Nanobody mutations against a DNA starvation/stationary phase protection protein

The target is a DNA starvation/stationary phase protection protein from Eubacteriales.

Target sequence: MEKLNVYLADLVGAHAKLQNMHWNVVGEHFKMVHEYTETIYRQLYEYIDKVAEYMVMNGKRPFASLKDFAENTTIAQLKSEEYKAGEVVRYSLAIVRALKESAHEIHEETECYLLQGLLEEQIASYSKHIWFLNSMIQPSHR

Starting nanobody, numbered sequentially along the chain: QVQLQESGGGLVQAGGSLRLSCAASGSTVSTNFMGWYRQAPGKQREFVAISYKSYTEYAGSVKGRFTISRDNAKNTVYLQMNSLEPEDTAVYYCNVLKRTVDYWGQGTQVTVSA

Structure prediction before any mutation:
């Protein structure tokens, strides 16, 4: 349950970082990256609620304050400044990989089939995002 | 503990070449985003080049002149800088993104004289 609360803080930290990049991305491929970061962080916003509610349903206290999230997230935050689209793709890939790793770790440690099912849905989505983000950084033959 | 050590900087005349090296420890060059950034006096640190597997990207101002490369056996990243201009004068920093955290070297000075 302690790892799950850190994962919750990481979802919040990741949401904040993606939203920062969503607002501050500039340059070539702006529209695609601007829109895709929003797609990801809107999904993470839903995941935050699902994880927190699972914890409450099981008699545990989720992190809930900005201070709790800032102190406990392992997701490194960015300054409030401009970022190139390539940097945003790089950071987004790192975020989604970190979230997938954390979710997988918790999935393997829990015996609760409800938590396993919740995390499996999230892991599947992270895997799809990783595929898309990796495809954005592959060399083109055209 | 991730550590990055740049080397190969120095003074060179315009039109010349330099090769920067970045030896990494505590992080694997082959599996992480590796990059070069630079900072001229009184300016913000700016992107120069990045490498990840077969992917490379360059700042517009250095494209065609600079080449980033890796030697995975030596766990080292290189920046080959050709056709140097006085505007390339800066401290050059090696960077690795491990998980979600940027790590930086101490930097190496490159000075291009007219």
């Amino acid at each position: 349950m302690e790892k799950l609360n850190v994962y919750l803080a990481d979802l919040v930290g990741a949401h904040a970082k993606l939203q920062n990049m969503h607002w501050n991305v500039v340059g070539e491929h702006f529209k695609m990256v601007h829109e895709y970061t929003e797609t990801i962080y809107r999904q993470l916003y839903e995941y935050i609620d699902k994880v927190a509610e699972y914890m409450v349903m099981n008699g545990k206290r989720p992190f809930a304050s900005l201070k709790d999230f800032a102190e406990n997230t392992t997701i490194a935050q960015l300054k409030s400044e401009e970022y190139k689209a390539g940097e945003v793709v790089r950071y987004s890939l790192a975020i989604v990989r970190a979230l997938k790793e954390s979710a997988h770790e918790i999935h393997e440690e829990t015996e609760c089939y409800l938590l396993q099912g919740l995390l499996e849905e999230q892991i599947a989505s992270y895997s799809k995002h990783i595929w898309f983000l990796n495809s954005m950084i592959q060399p083109s033959h055209r | 503990q991730v550590q990055l050590q740049e080397s190969g900087g120095g003074l060179v005349q315009a039109g010349g070449s330099l090769r920067l090296s970045c030896a990494a420890s505590g992080s694997t060059v082959s599996t992480n985003f590796m990059g070069w950034y630079r900072q001229a006096p009184g300016k913000q640190r700016e992107f120069v080049a990045i490498s990840y597997k077969s992917y490379t990207e360059y700042a517009g101002s250095v494209k065609g002149r600079f080449t980033i490369s890796r030697d995975n056996a030596k766990n080292t990243v290189y920046l080959q800088m050709n056709s140097l201009e006085p505007e390339d004068t800066a401290v050059y920093y090696c960077n690795v993104l491990k998980r979600t955290v940027d790590y930086w070297g101490q930097g190496t000075q490159v000075t291009v004289s007219a």

Every structure and outcome here is a computed prediction, and none has been confirmed by experiment.

Round 1. Mutating R to M at position 99, in the nanobody's CDR3, is predicted to impair binding severely. R99 forms salt bridges with target D10 and E101, hydrogen-bonds to target T74 and S102, and lies against A98. The variant cannot be placed reliably on the target. Methionine is long but uncharged, so this site probably needs arginine's polar tip.

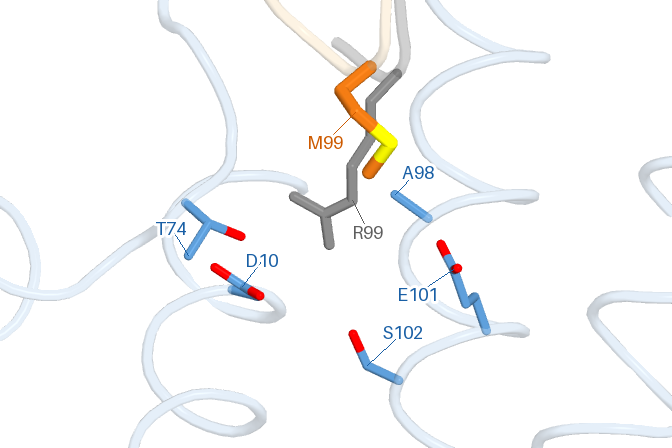
R to M at position 99, overlaid on the parent's pose near target D10, T74 and E101, with the old side chain gray, the new one orange and target residues blue. Throughout, dashed lines are the polar contacts of just the one model drawn; the description keeps to bonds found in a majority of the models.

Round 2. Together, F to W at position 33 in CDR1 and V to T at position 101 in CDR3 are predicted to improve binding. The larger ring keeps contact with target R90 and I137 but leaves L93, while either residue at 101 only grazes target A76. Nanobody Y37 and F47 now press against target E87, and K53 moves away from the like-charged target R97. Nanobody R99 exchanges its bonds to target E101 and S102 for one to the T74 backbone. Neither mutation can take sole credit here, and both enter the new parent.

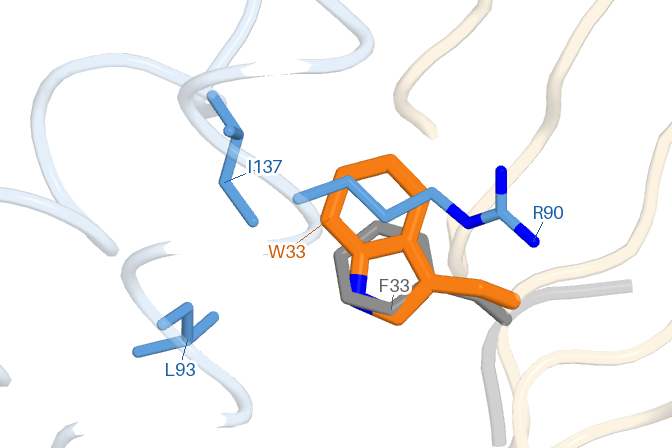
F to W at position 33, with target R90, L93 and I137.

Round 3. Combining T to Y at position 100 with D to L at position 102, both in CDR3, is predicted to impair binding greatly. The backbone of T100 hydrogen-bonds to target K17, and the residue also bonds to the A76 backbone and rests against A94. Nanobody D102 forms a salt bridge with target R90 and a hydrogen bond with Y91. No dependable complex emerges. Tyrosine may crowd a snug site, and leucine cannot make aspartate's bonds.

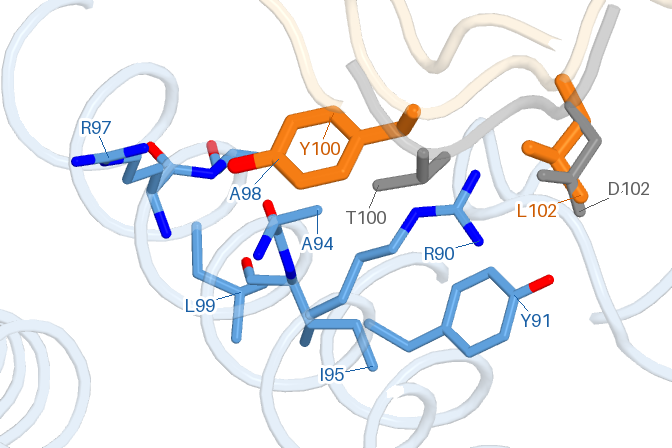
T to Y at position 100 and D to L at position 102, overlaid on the parent's pose near target R90, Y91 and A94.

Round 4. With Y to W at position 52 in CDR2 and R to Q at position 99, binding is predicted to be sharply impaired. W52 spreads across target L93, R97, N134 and I137 but loses tyrosine's hydrogen bond to R97. Q99 merely brushes target A94, giving up arginine's hold on T74 and A98. The broader ring apparently cannot offset these losses, though the two effects are not separated.

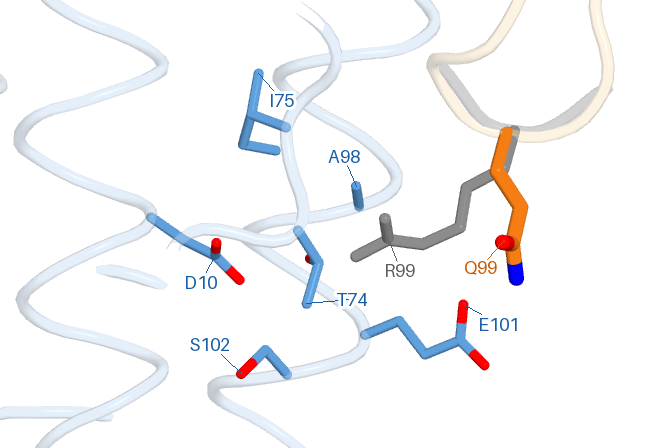
R to Q at position 99, with target D10, T74, A98 and E101.

Round 5. The pair E to D at position 57 in CDR2 and V to P at position 96 in CDR3 is predicted to impair binding heavily. E57 only skims target G86, as V96 does target R90, so these contacts do not explain why the variant's placement is uncertain. Proline lacks a backbone NH and might distort the strand leading into CDR3.

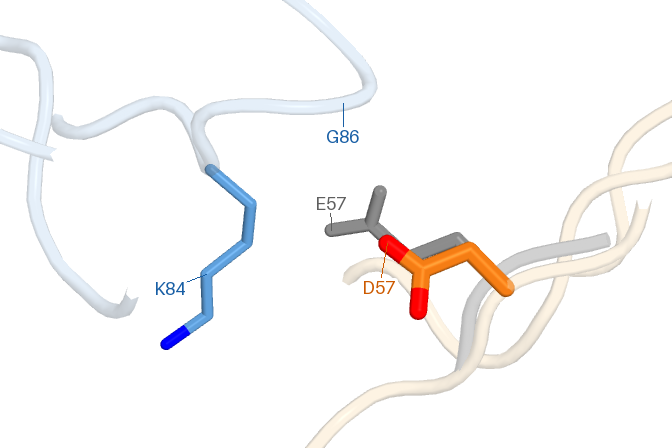
E to D at position 57, overlaid on the parent's pose near target K84 and G86.

Round 6. Changing S to V at position 54 in CDR2 and L to D at position 97 in CDR3 is predicted to impair binding greatly. S54 hardly reaches target P139, whereas L97 sits against target R90 and Y91. The variant has no trustworthy bound arrangement. Burying a charge where leucine meets an aromatic ring could be costly even beside an arginine, although valine may also contribute.

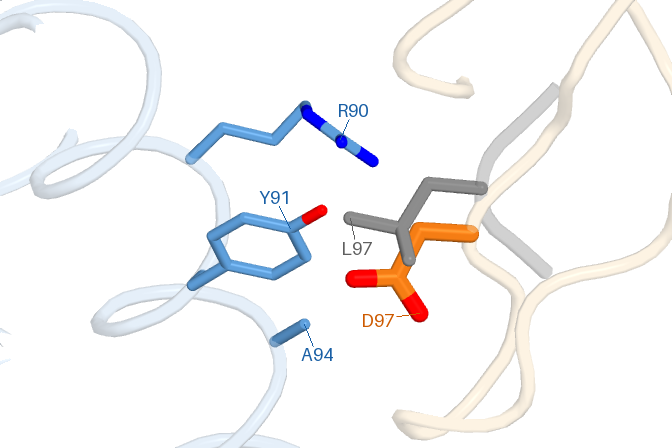
L to D at position 97, with target R90, Y91 and A94.

Round 7. L to H at position 97, made alongside R to W at position 99, is predicted to impair binding severely. The pair removes both leucine's nonpolar contact with target R90 and Y91 and arginine's hydrogen bonds to target T74, and no convincing complex forms. Histidine is more polar than leucine, and rigid tryptophan probably cannot reproduce arginine's reach.

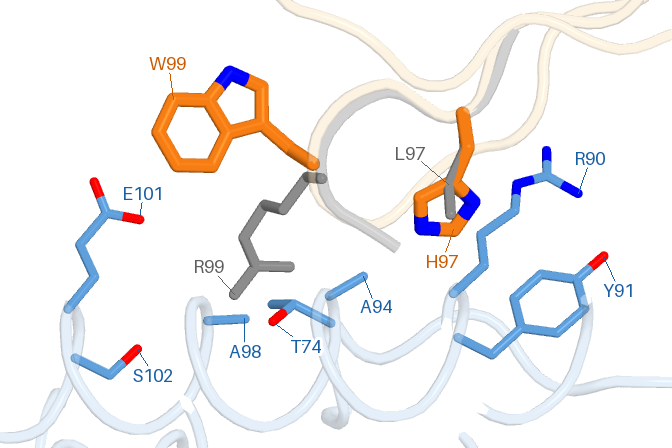
R to W at position 99 and L to H at position 97, overlaid on the parent's pose near target T74, R90, Y91 and A98.

Round 8. Two CDR2 mutations, S to A at position 54 and Y to R at position 55, are predicted to impair binding. A54 makes no lasting contact, and R55 lies against target Q138 and P139, whereas tyrosine covered I137. Nanobody Y52 also leaves I137, and F47 leaves target K84 and E87. Uncovering the hydrophobic I137 is a plausible cost.

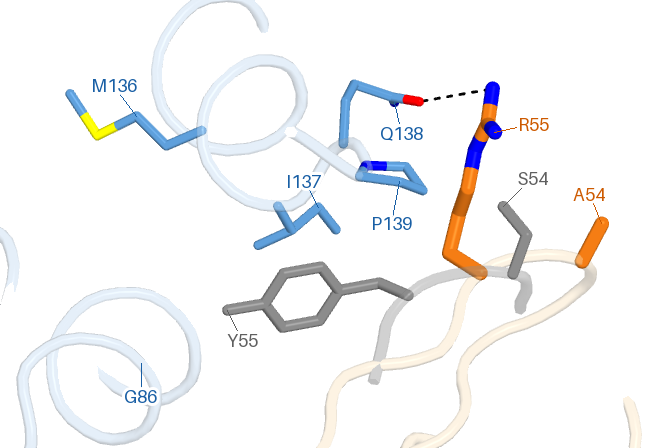
Y to R at position 55 and S to A at position 54, with target I137, Q138 and P139.

Round 9. Mutating I to F at position 50 in CDR2 is predicted to improve binding greatly. Isoleucine rests on target G86, while phenylalanine lies against E87 and R90. A flat ring can cover the aliphatic stems of these charged side chains, which may explain the gain. It comes even though nanobody K53 again approaches target R97 and F47 loses contact with target K84. This variant becomes the parent.

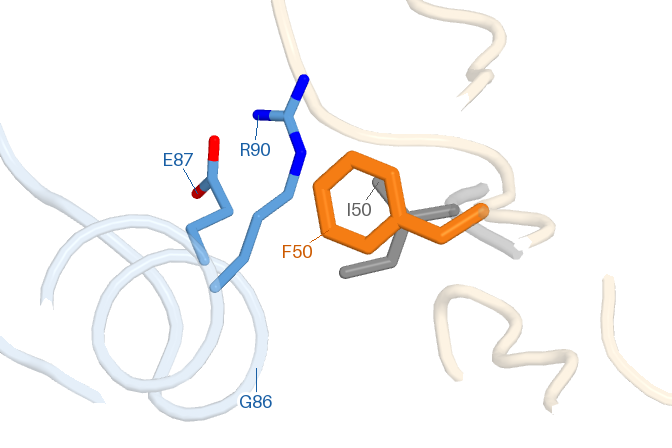
I to F at position 50, with target G86, E87 and R90.

Round 10. Pairing Y to L at position 55 with N to W at position 95 in CDR3 is predicted to impair binding drastically. In the parent, Y55 covers target I137 and N95 hydrogen-bonds to target R90. The variant's position on the target is unresolved. Leucine is still hydrophobic, but tryptophan lacks asparagine's acceptor oxygen and adds considerable bulk, making it a likely contributor.

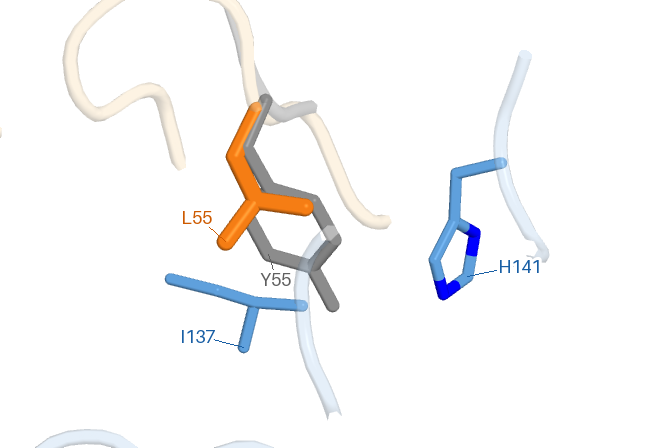
Y to L at position 55, overlaid on the parent's pose near target I137 and H141.

Round 11. When W to M at position 33 accompanies Y to L at position 55, binding is predicted to be greatly impaired. M33 touches target L93 and A94 in place of R90 and I137, while L55 keeps I137 and adds N134. Nanobody F50 shifts from target E87 toward I137, and Y52 loses I137. Removing both rings seems to rearrange the aromatic cluster unfavorably.

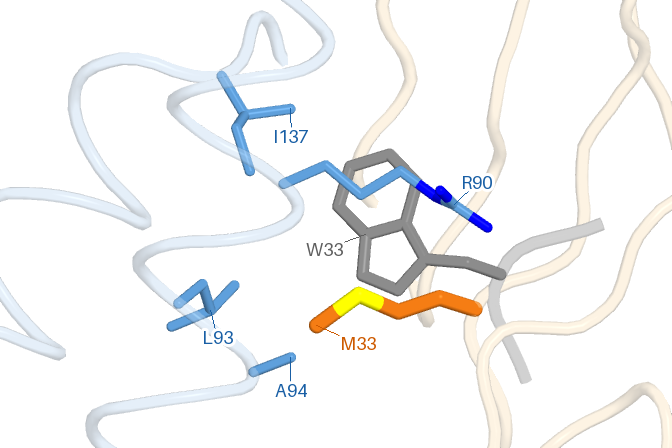
W to M at position 33, with target R90, L93, A94 and I137.

Round 12. On its own, N to Y at position 95 is predicted to impair binding severely. Asparagine's hydrogen bond to target R90 gives way to a complex that cannot be modelled with confidence. Together with round 10, this suggests that the site suits a small acceptor and has little room for a ring.

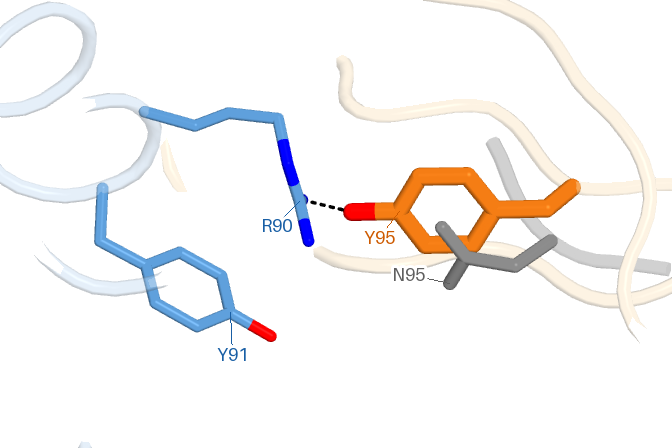
N to Y at position 95, with target R90 and Y91.

Round 13. Reverting W to F at position 33 is predicted to impair binding. Phenylalanine keeps target R90 and I137 and even regains L93, so the contacts alone do not explain the decline. Tryptophan's broader face may cover R90 better. This isolated change suggests that W33 contributed to the gain in round 2.

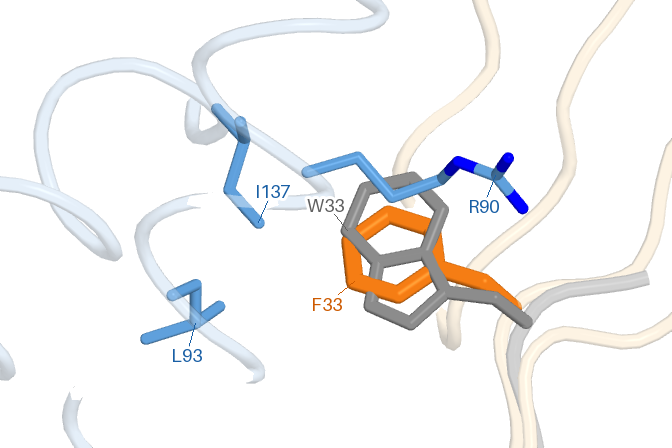
W to F at position 33, with target R90, L93 and I137.

Round 14. A single mutation, D to M at position 102, is predicted to impair binding greatly. Methionine can replace neither the salt bridge to target R90 nor the hydrogen bond to Y91, and no reliable binding mode is found. As with leucine in round 3, a nonpolar side chain appears to be a poor substitute for the carboxylate.

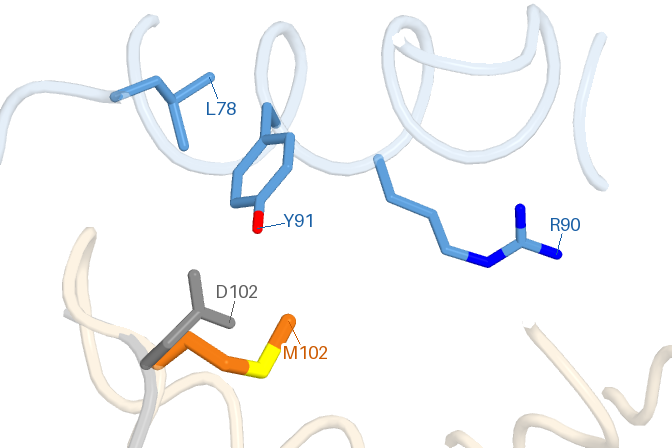
D to M at position 102, with target L78, R90 and Y91.

Round 15. Combining W to F at position 33 with T to I at position 100 is predicted to impair binding severely. The variant has no credible placement, whereas F33 alone kept its contacts and cost less, which implicates I100. Isoleucine is branched like threonine but larger, and it lacks the hydroxyl that probably bonds to the backbone of target A76.

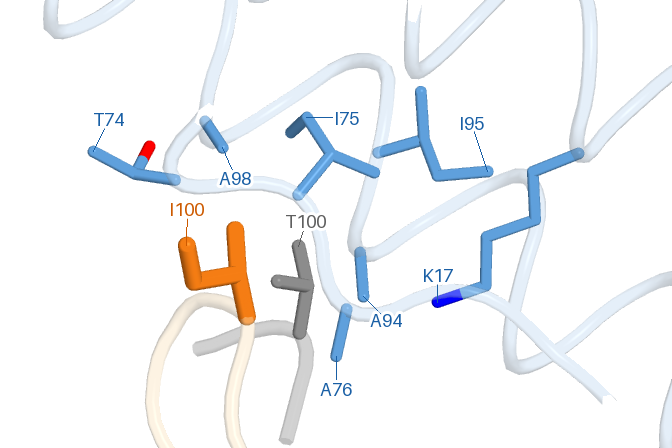
T to I at position 100, with target K17, A76 and A94.

Round 16. Mutating E to W at position 57 is predicted to impair binding. Tryptophan settles against target G86, which glutamate scarcely reaches, and nanobody W33 gains target L93, but Y52 loses target I137. Bulk at this edge may disturb the neighboring rings more than it helps. The parent is retained.

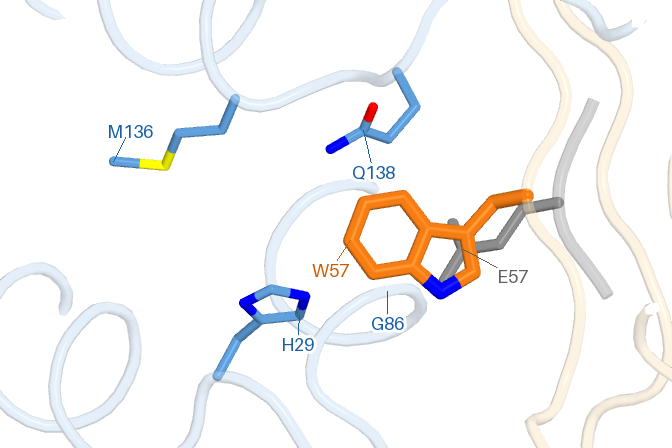
E to W at position 57, with target G86, M136 and Q138.

The best design is the parent from round 9, carrying F to W at position 33, I to F at position 50 and V to T at position 101. Its interface is modelled with confidence, and it is predicted to bind far better than the starting nanobody.

Final sequence: QVQLQESGGGLVQAGGSLRLSCAASGSTVSTNWMGWYRQAPGKQREFVAFSYKSYTEYAGSVKGRFTISRDNAKNTVYLQMNSLEPEDTAVYYCNVLKRTTDYWGQGTQVTVSA

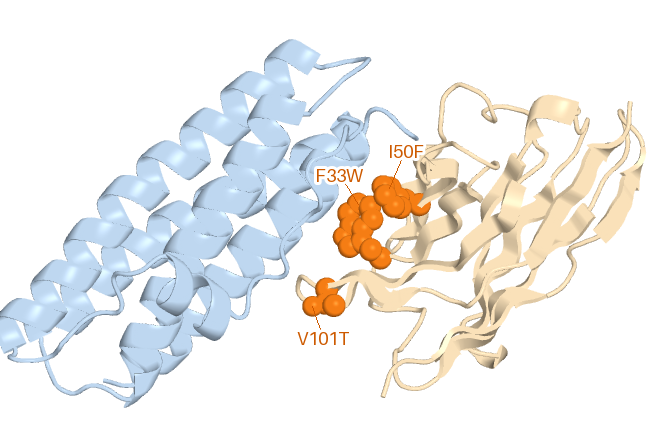
The final complex, with the target pale blue, the nanobody pale orange and the side chains that differ from the start as orange spheres.

The predictions favor a binder built around target R90, with aromatic rings at positions 33 and 50, leucine at 97, a small hydrogen-bond acceptor at 95 and a carboxylate at 102. The leucine and carboxylate also engage target Y91. Tryptophan is preferred to phenylalanine at 33, and phenylalanine to isoleucine at 50. Target I137 is covered by nanobody W33, Y52 and Y55, with Y52 also bonding to target R97. Arginine at 99 and threonine at 100 supply hydrogen bonds to the target loop around T74 and A76, while framework Y37, F47 and Q44 meet target E87 and E81.

The clearest things to avoid, each tested alone, are methionine at 99 or 102 and bulky rings at 95 or 57. Paired mutations also argue, less directly, against polar residues at 97, larger side chains at 100 and losing the ring at 55. On this target, the predictions reward aromatic coverage around R90 that leaves the polar contacts of CDR3 in place.